Nanobody variants against a YafQ family toxin

The target was a bacterial YafQ family addiction module toxin.

Target sequence: MLKPVNTKQFEKDFKLSVKRGKNTSKLKRVIVMLVNEEVLAPRYNDHKLSGIFKLRRECHIEPDWLLIYKIEEEVIIFERTGSHSDLFK

Starting nanobody, numbered sequentially rather than by an antibody scheme: DVQLVESGGGLVQPGGSLRLSCAASGFTLSTYTMGWFRQAPGKEREFIGAITLAVDLIFYAISEKGRFTISRDNSKNTLYLQMNSLRPEDTAVYYCAKISVDERRPRRPIIYWGQGTLVTVSS

Here is the predicted structure of the unmutated complex.
């Protein structure tokens, strides 16, 4: 099991998602699966990123609700969550 | 200034229960990942579990097997560890931790530790 940790920006992103009425149970389920090192189902489209997010991974909570994270040994770092336009302006 | 002060440790009989408290100051604990760790004599510090942004999103290491419960009281800025069915193997110094990230690149975890509270499980 990985140790979960949030960046400051992830915490802001999460607050915004709550304020927008997103179904946080969907995000929680994905976070639980990742922390427990479960393989995500294909519908989550979990994959590596390049460019400014090199060495990170992205998955889709919903088609336009992304979760960006990084695994460093026994730690999982949740970096960003939100819509594509919010994260990739 | 970040401070974490654990309390509630002590001597308890096998099968007993104990609730540890971690009073936080210098930050609002509900906006960070908070965790519990323990270190038994001669062993490395062991991750017990963590609570994240959402009140109900809590993770436990497999070794607890449902005996331990993490909770928080936001009005008191305090984290708790409820320990039930205690065994001699649970004897350790228990640490509260704020699990954070150094935001500079490369990003790295930073763990802020309390002083620890000793739990002794013995007849």
């Amino acid at each position: 099991m990985l140790k979960p940790v949030n960046t400051k920006q992830f915490e802001k992103d999460f607050k915004l998602s709550v304020k927008r009425g997103k179904n946080t149970s969907k995000l929680k389920r994905v976070i639980v699966m990742l922390v427990n090192e479960e393989v995500l189902a294909p519908r989550y489209n979990d994959h590596k990123l390049s460019g400014i997010f090199k060495l990170r991974r992205e998955c889709h909570i919903e088609p336009d609700w992304l979760l960006i994270y990084k695994i460093e040994e026994e730690v999982i770092i949740f970096e960003r969550t939100g819509s594509h336009s919010d994260l990739f302006k | 200034d970040v401070q974490l002060v654990e309390s509630g440790g002590g001597l308890v009989q096998p099968g007993g229960s104990l609730r540890l408290s971690c009073a936080a100051s210098g930050f609002t604990l509900s906006t960070y990942t908070m965790g519990w760790f323990r270190q038994a004599p001669g062993k490395e510090r062991e991750f017990i579990g963590a609570i994240t942004l959402a009140v109900d999103l809590i993770f436990y290491a497999i070794s607890e097997k449902g005996r331990f419960t993490i909770s928080r009281d936001n009005s008191k800025n305090t984290l708790y560890l409820q320990m039930n069915s205690l065994r001699p193997e649970d004897t350790a110094v228990y640490y509260c931790a704020k699990i954070s990230v150094d935001e500079r690149r490369p990003r790295r975890p930073i763990i802020y530790w309390g002083q620890g509270t000793l739990v002794t499980v013995s007849s």

All structures and binding outcomes were computed, and none was checked by experiment.

Design 1. The starting nanobody, the first baseline, received D56I and L57I in CDR2. Asp56 had no steady target contact, while Leu57 rested against target Lys28 and Ile31. As a result of these mutations, predicted affinity fell sharply. No reliable complex emerged. Branching near the backbone may have fitted poorly at position 57, but neither mutation was tested alone.

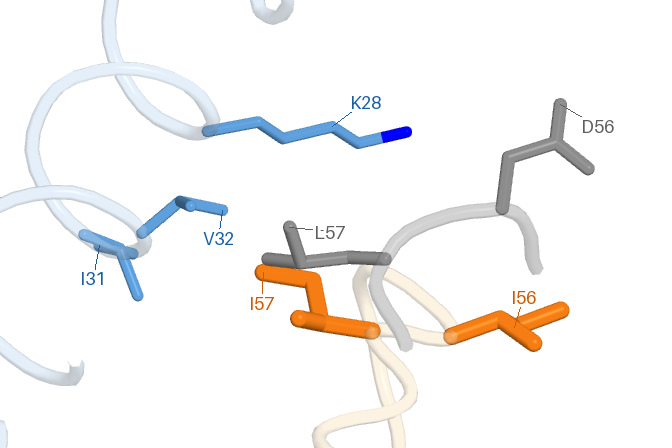
L57I and D56I near target Lys28, Ile31 and Val32, with old side chains gray, new ones orange and target residues blue. Each close-up shows one of several predicted models, with close polar atoms joined by dashes; the description keeps to bonds found in a majority of the models.

Design 2. V101S replaced a CDR3 valine that lay against target Val5 and Ile77. The binder bearing it was predicted to stick far worse than the baseline. It could not be placed with confidence, probably because a small polar serine covered these hydrophobic strand residues poorly.

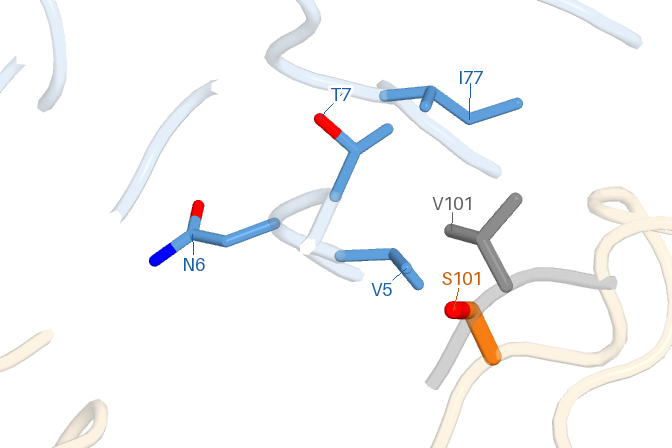
V101S beside target Val5, Asn6, Thr7 and Ile77.

Design 3. L53Y changed a CDR2 leucine touching target Glu11, and V101F enlarged the valine on target Val5 and Ile77. With both made, binding would probably be severely compromised. The model gave no dependable arrangement. Phenylalanine may have crowded the strand surface, although this pair alone could not show that.

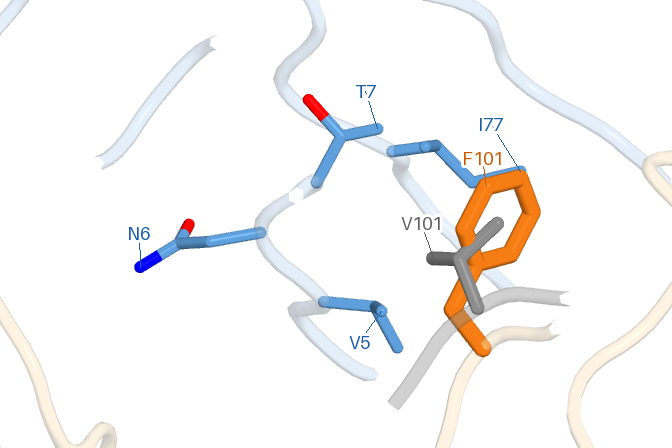
V101F beside target Val5, Asn6, Thr7 and Ile77.

Design 4. F59D replaced the CDR2 ring nestled among target Met1, Pro4, Val32 and Val35. In terms of binding, it presumably made the nanobody far inferior to the baseline. No convincing bound position was found. Aspartate likely gave up the ring's packing and brought a charge to a nonpolar patch.

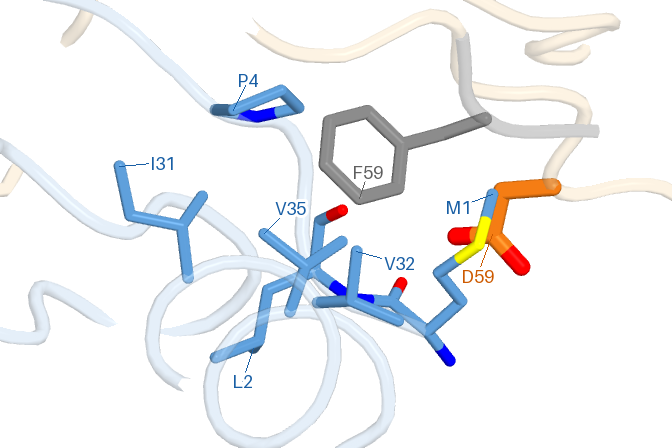
F59D overlaid on the baseline pose, near target Met1, Pro4, Val32 and Val35.

Design 5. R107G removed a CDR3 arginine that formed a salt bridge with target Glu79 but sat near the like charge of target Arg56. The mutation had a roughly neutral influence on predicted binding and was not kept. Glycine only grazed target Lys70, Glu72 and Ile77, and binder Glu103 lost its hydrogen bond to the target Lys8 backbone. Relief of repulsion may have offset the lost bonds.

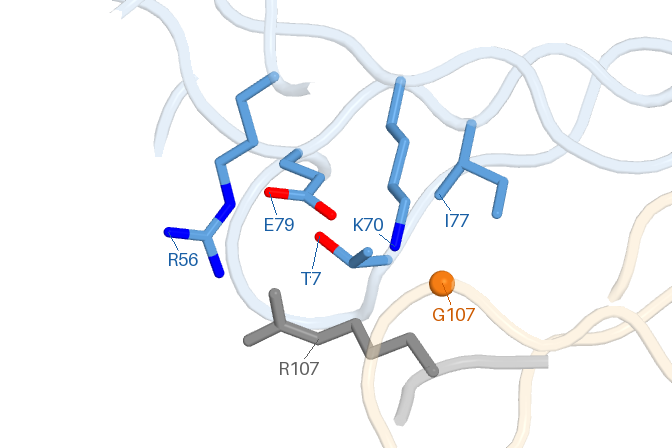
R107G among target Arg56, Lys70, Ile77 and Glu79.

Design 6. F59P altered the ring on target Met1, Pro4, Val32 and Val35, and V101M the valine on target Val5 and Ile77. As a result, computed affinity dropped steeply. The bound geometry was uncertain. Proline's smaller surface and constrained backbone, methionine's extra length, or both could have been responsible.

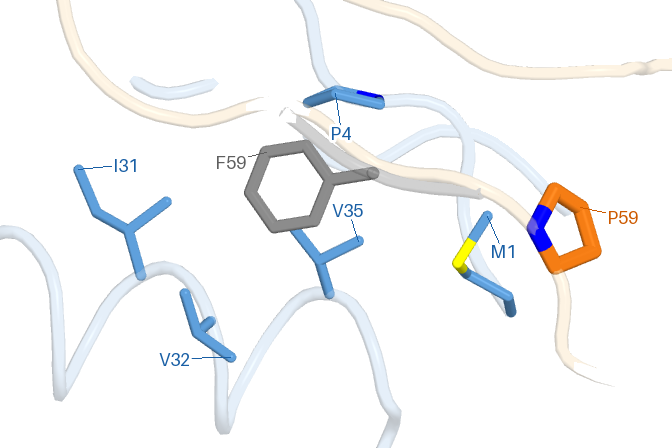
F59P overlaid on the baseline pose, near target Met1, Pro4, Val32 and Val35.

Design 7. L57V shortened the leucine on target Lys28 and Ile31, and R105K changed a CDR3 arginine with no steady partner. This binder was expected to stick much less well than the baseline. It had no trustworthy placement. Since lysine preserved the charge, lost reach at position 57 seemed the likelier cause, though unproven.

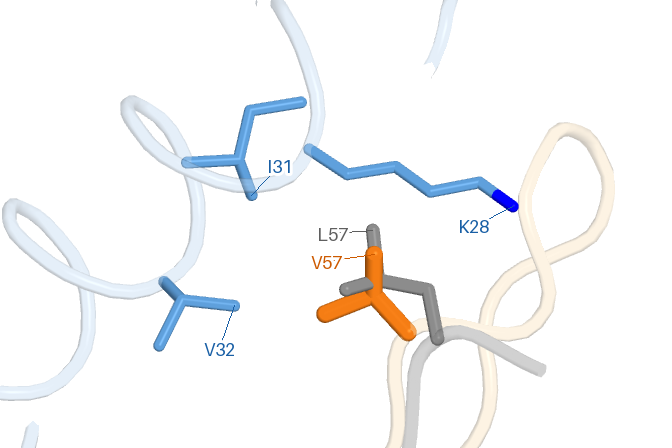
L57V overlaid on the baseline pose, near target Lys28, Ile31 and Val32.

Design 8. S100L and R105H changed CDR3, where Ser100 brushed target Val5 and Arg105 made no lasting contact. With these mutations, binding would probably be badly impaired. No credible complex formed in the model, and the sparse original contacts did not explain why.

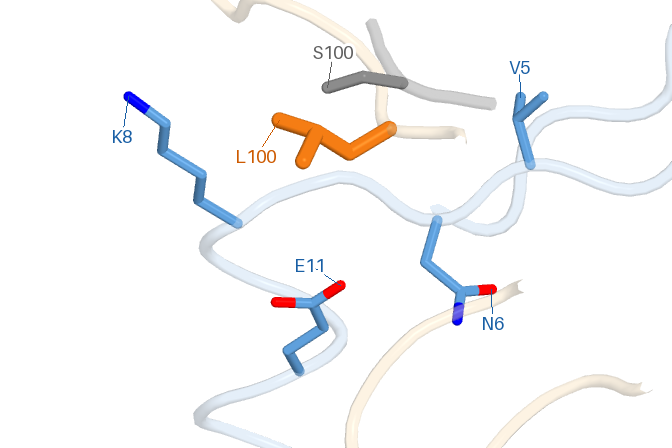
S100L near target Val5, Asn6, Lys8 and Glu11.

Design 9. L53Y replaced the leucine against target Glu11, and P106G a CDR3 proline without a steady contact. For binding, the pair presumably made the nanobody far superior, and it became the baseline. Tyr53 still lay against target Glu11, adding a hydrogen bond to target Lys15 and a backbone hydrogen bond with target Asn6. Gly106 made a backbone hydrogen bond with target Lys70. Binder Thr33 also bonded to the target Pro4 backbone, and binder Val55 met target Phe10. Tyrosine's polar tip and glycine's flexibility may both have helped.

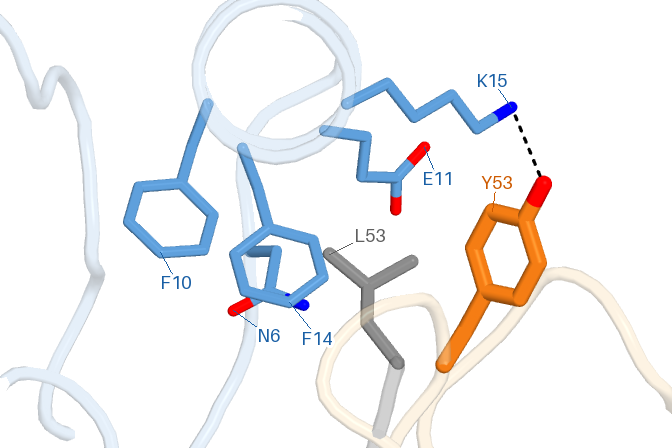
L53Y among target Asn6, Phe10, Glu11 and Lys15.

Design 10. Y53L removed the tyrosine engaging target Asn6, Glu11 and Lys15, while I99Y enlarged a CDR3 residue on target Val5. Together they strongly disfavored predicted binding. The nanobody could not be positioned reliably. Lost hydrogen bonds and added bulk may have compounded each other.

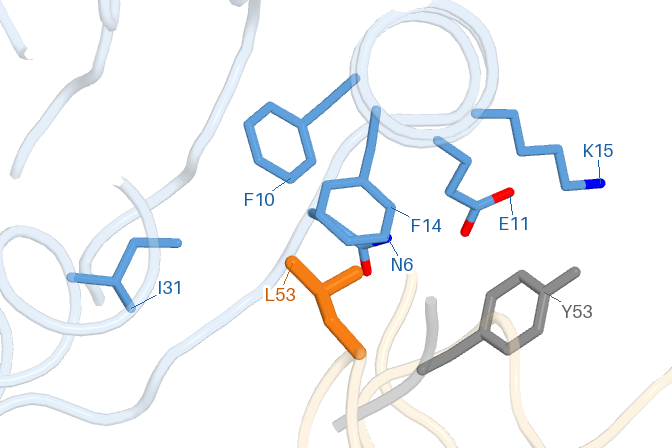
Y53L among target Asn6, Phe10, Glu11 and Lys15.

Design 11. R107N replaced the arginine that paired with target Glu79, lay near target Arg56 and had a backbone hydrogen bond with target Lys70. As a result, predicted affinity increased, and the mutation was carried forward. Asn107 touched target Thr7 and hydrogen-bonded to Glu79, apparently keeping that partner without repelling Arg56. Binder Gly106 gained a backbone bond with Arg56, and binder Tyr32 and Ala50 met target Lys8 and Pro4, respectively. Binder Thr33 and Glu103 lost their bonds to the target backbone.

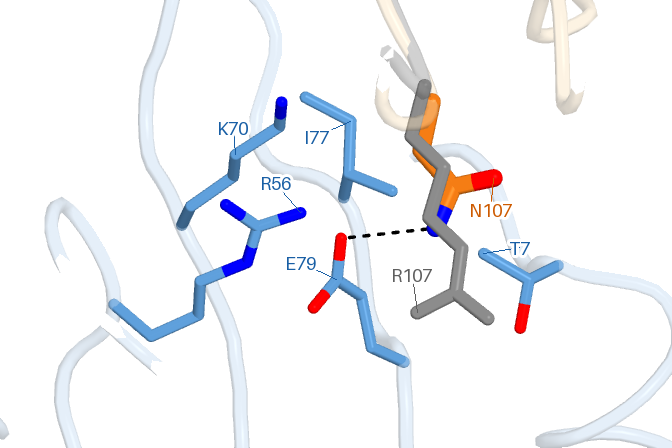
R107N among target Thr7, Arg56, Lys70 and Glu79.

Design 12. F59Y added a hydroxyl to the ring on target Met1, Pro4, Val32 and Val35. The binder bearing it was predicted to stick worse than the baseline. Tyrosine kept those neighbors and added target Ile31, while binder Tyr32 left target Lys8. The cost of placing a hydroxyl in this nonpolar patch may have outweighed the extra contact.

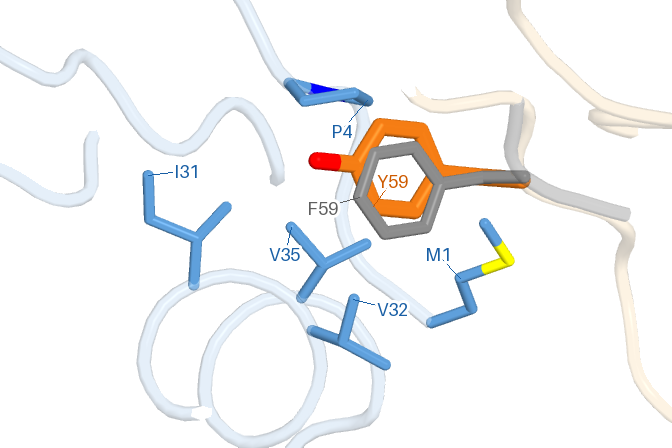
F59Y among target Met1, Pro4, Ile31, Val32 and Val35.

Design 13. A54V enlarged a CDR2 alanine resting on target Glu11. With this mutation, binding would probably be about unchanged, so the baseline stayed. Valine also reached target Phe14 and Lys15, and binder Arg108 formed salt bridges with target Glu72 and Glu73. The helix seemed to offer room without rewarding the added bulk.

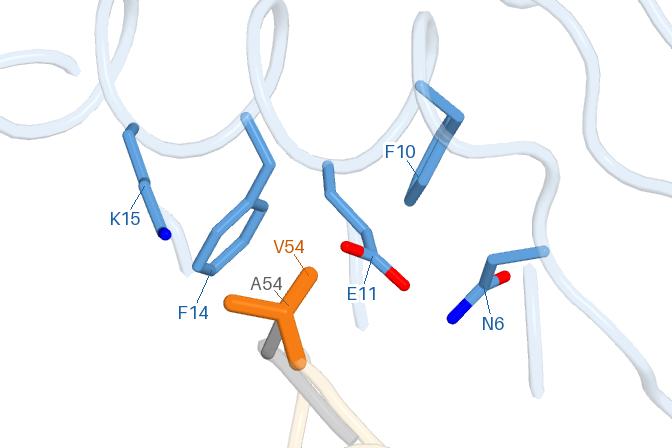
A54V beside target Glu11, Phe14 and Lys15.

Design 14. Y53L alone replaced the tyrosine contacting target Asn6, Glu11 and Lys15. In terms of binding, it presumably left the nanobody inferior to the baseline. Leucine only skimmed Glu11 and lost the hydrogen bonds, although binder Ala54 gained a backbone bond with Glu11. This isolated a benefit of Tyr53, plausibly from its reach and hydrogen bonding.

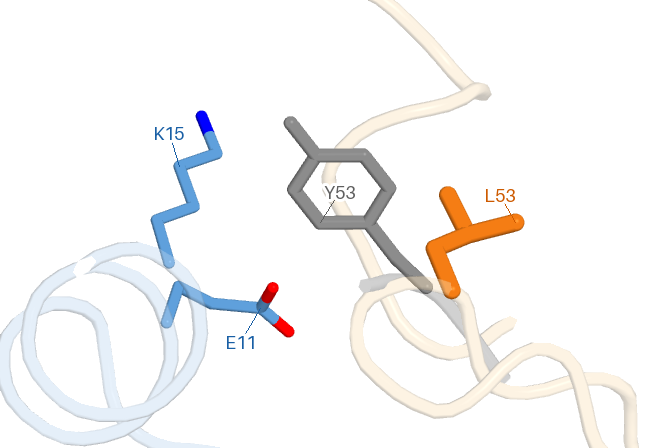
Y53L beside target Glu11 and Lys15.

Design 15. S100W put a large ring in place of the serine that brushed target Val5. It had an essentially neutral influence on modeled binding and was not retained. Tryptophan also scarcely met Val5, suggesting that this side chain pointed largely away from the target.

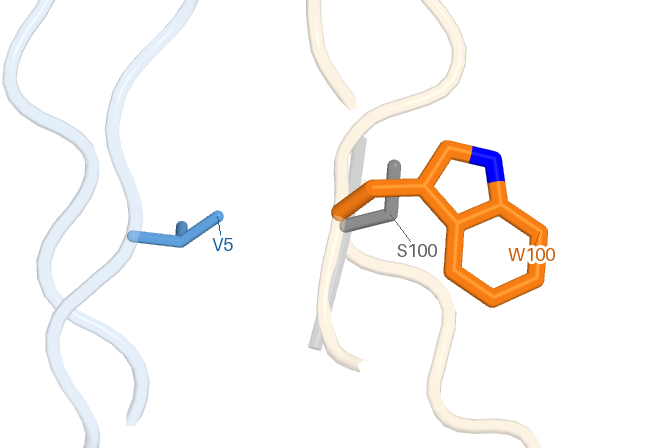
S100W near target Val5.

Design 16. I99Y and S100V changed the isoleucine seated on target Val5 and the serine grazing it. As a result, computed affinity decreased. Tyr99 touched target Lys3 as well as Val5, while Val100 stayed peripheral. Binder Tyr32 lost target Lys8, and binder Pro109 traded target Glu73 for Ile77. CDR3 may have settled less favorably, but neither mutation could be singled out.

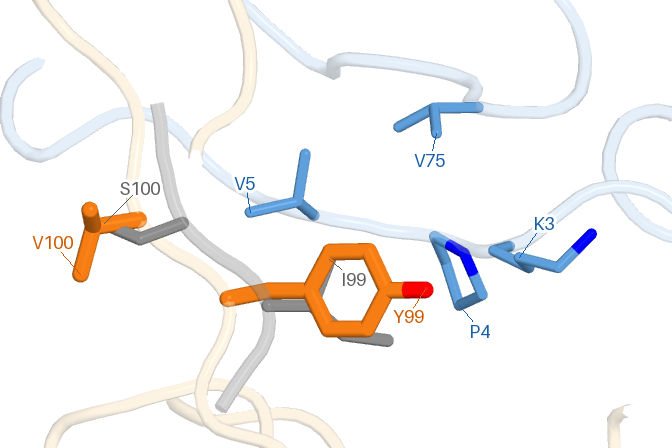
I99Y and S100V near target Lys3, Pro4, Val5 and Val75.

Design 17. Y53E replaced the tyrosine on target Asn6, Glu11 and Lys15, and I99V trimmed the isoleucine on target Val5. This binder was expected to stick far worse than the baseline. Val99 still met Val5, whereas Glu53 lost the tyrosine's contacts and put a negative charge beside Glu11. Repulsion probably contributed, although the valine's share was unknown.

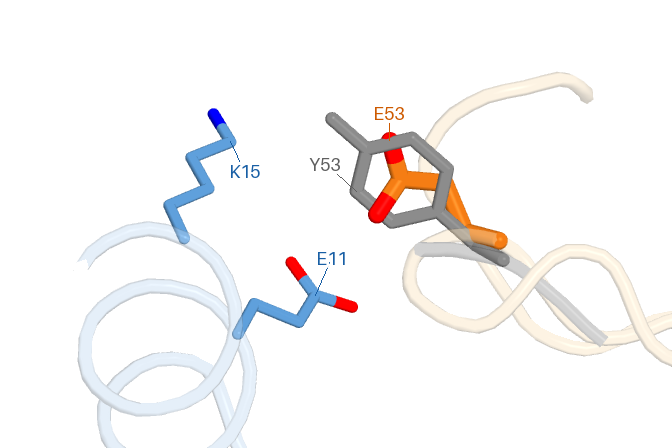
Y53E beside target Glu11 and Lys15.

Design 18. Y32E changed the CDR1 tyrosine leaning on target Lys8. With it, binding would probably be improved, and this design became the baseline. Glu32 formed a salt bridge with Lys8, likely a better match for the positive charge than a ring contact that had come and gone. Binder Phe47 also gained target Pro4, and binder Val55 gained target Lys28 and Ile31.

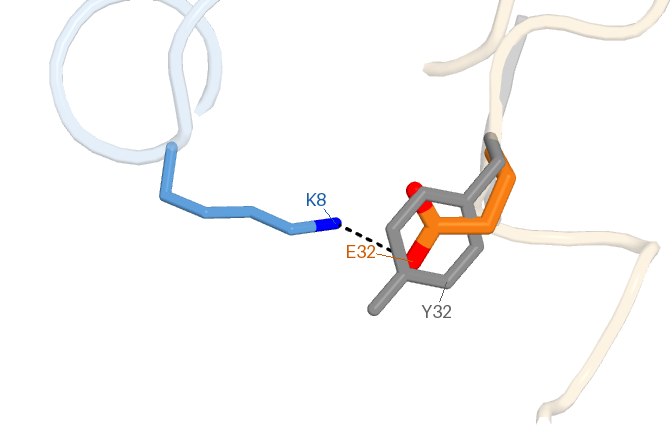
Y32E beside target Lys8.

Design 19. V55Y enlarged the CDR2 valine that sat among target Phe10, Phe14, Lys28 and Ile31, with a backbone hydrogen bond to Lys28. For binding, it presumably left the nanobody on par with the baseline, and it was not adopted. Tyrosine preserved those contacts and hydrogen-bonded to target Asn6. However, binder Leu57 lost target Ile31 and binder Phe47 lost target Pro4, so gains and losses may have canceled.

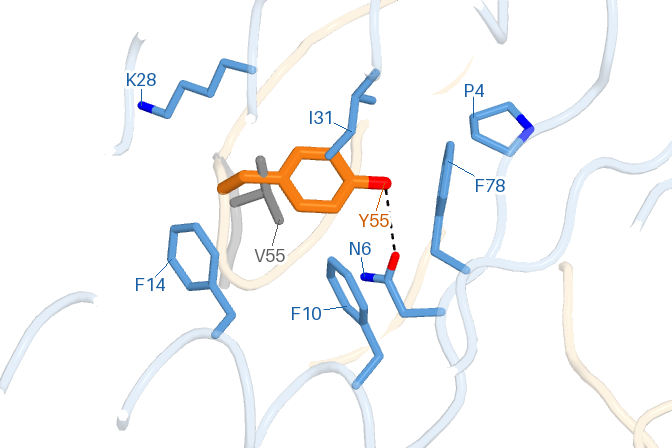
V55Y among target Asn6, Phe10, Phe14, Lys28 and Ile31.

Design 18 was the best overall. It carried Y32E, L53Y, P106G and R107N, had a confidently modeled interface, and was predicted to bind far better than the start.

Final sequence: DVQLVESGGGLVQPGGSLRLSCAASGFTLSTETMGWFRQAPGKEREFIGAITYAVDLIFYAISEKGRFTISRDNSKNTLYLQMNSLRPEDTAVYYCAKISVDERRGNRPIIYWGQGTLVTVSS

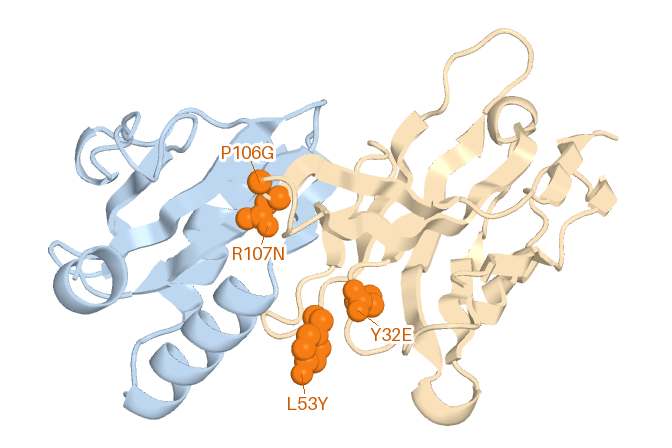
The final complex, with the target pale blue, the binder pale orange and side chains differing from the start as orange spheres.

The predictions favored closely fitted nonpolar side chains on the target's hydrophobic patches: binder Phe59 on target Met1, Pro4, Val32 and Val35, and binder Val101 on target Val5 and Ile77. Binder Leu57, on target Lys28 and Ile31, and Ile99, on target Val5, also seemed worth keeping, though they were changed only in paired mutations.

Around these, the models preferred matched polar groups: binder Tyr53 reaching target Lys15, acidic Glu32 facing target Lys8, and neutral Asn107 bonding to target Glu79 near Arg56. Binder Gly106 supplied backbone bonds to target Arg56 and Lys70, but its effect was never isolated. The predictions argued against polar replacements at binder positions 59 and 101, against leucine at 53, and probably against an acid there beside target Glu11. Extra bulk alone at 54, 55 or 100 was tolerated but brought no predicted gain.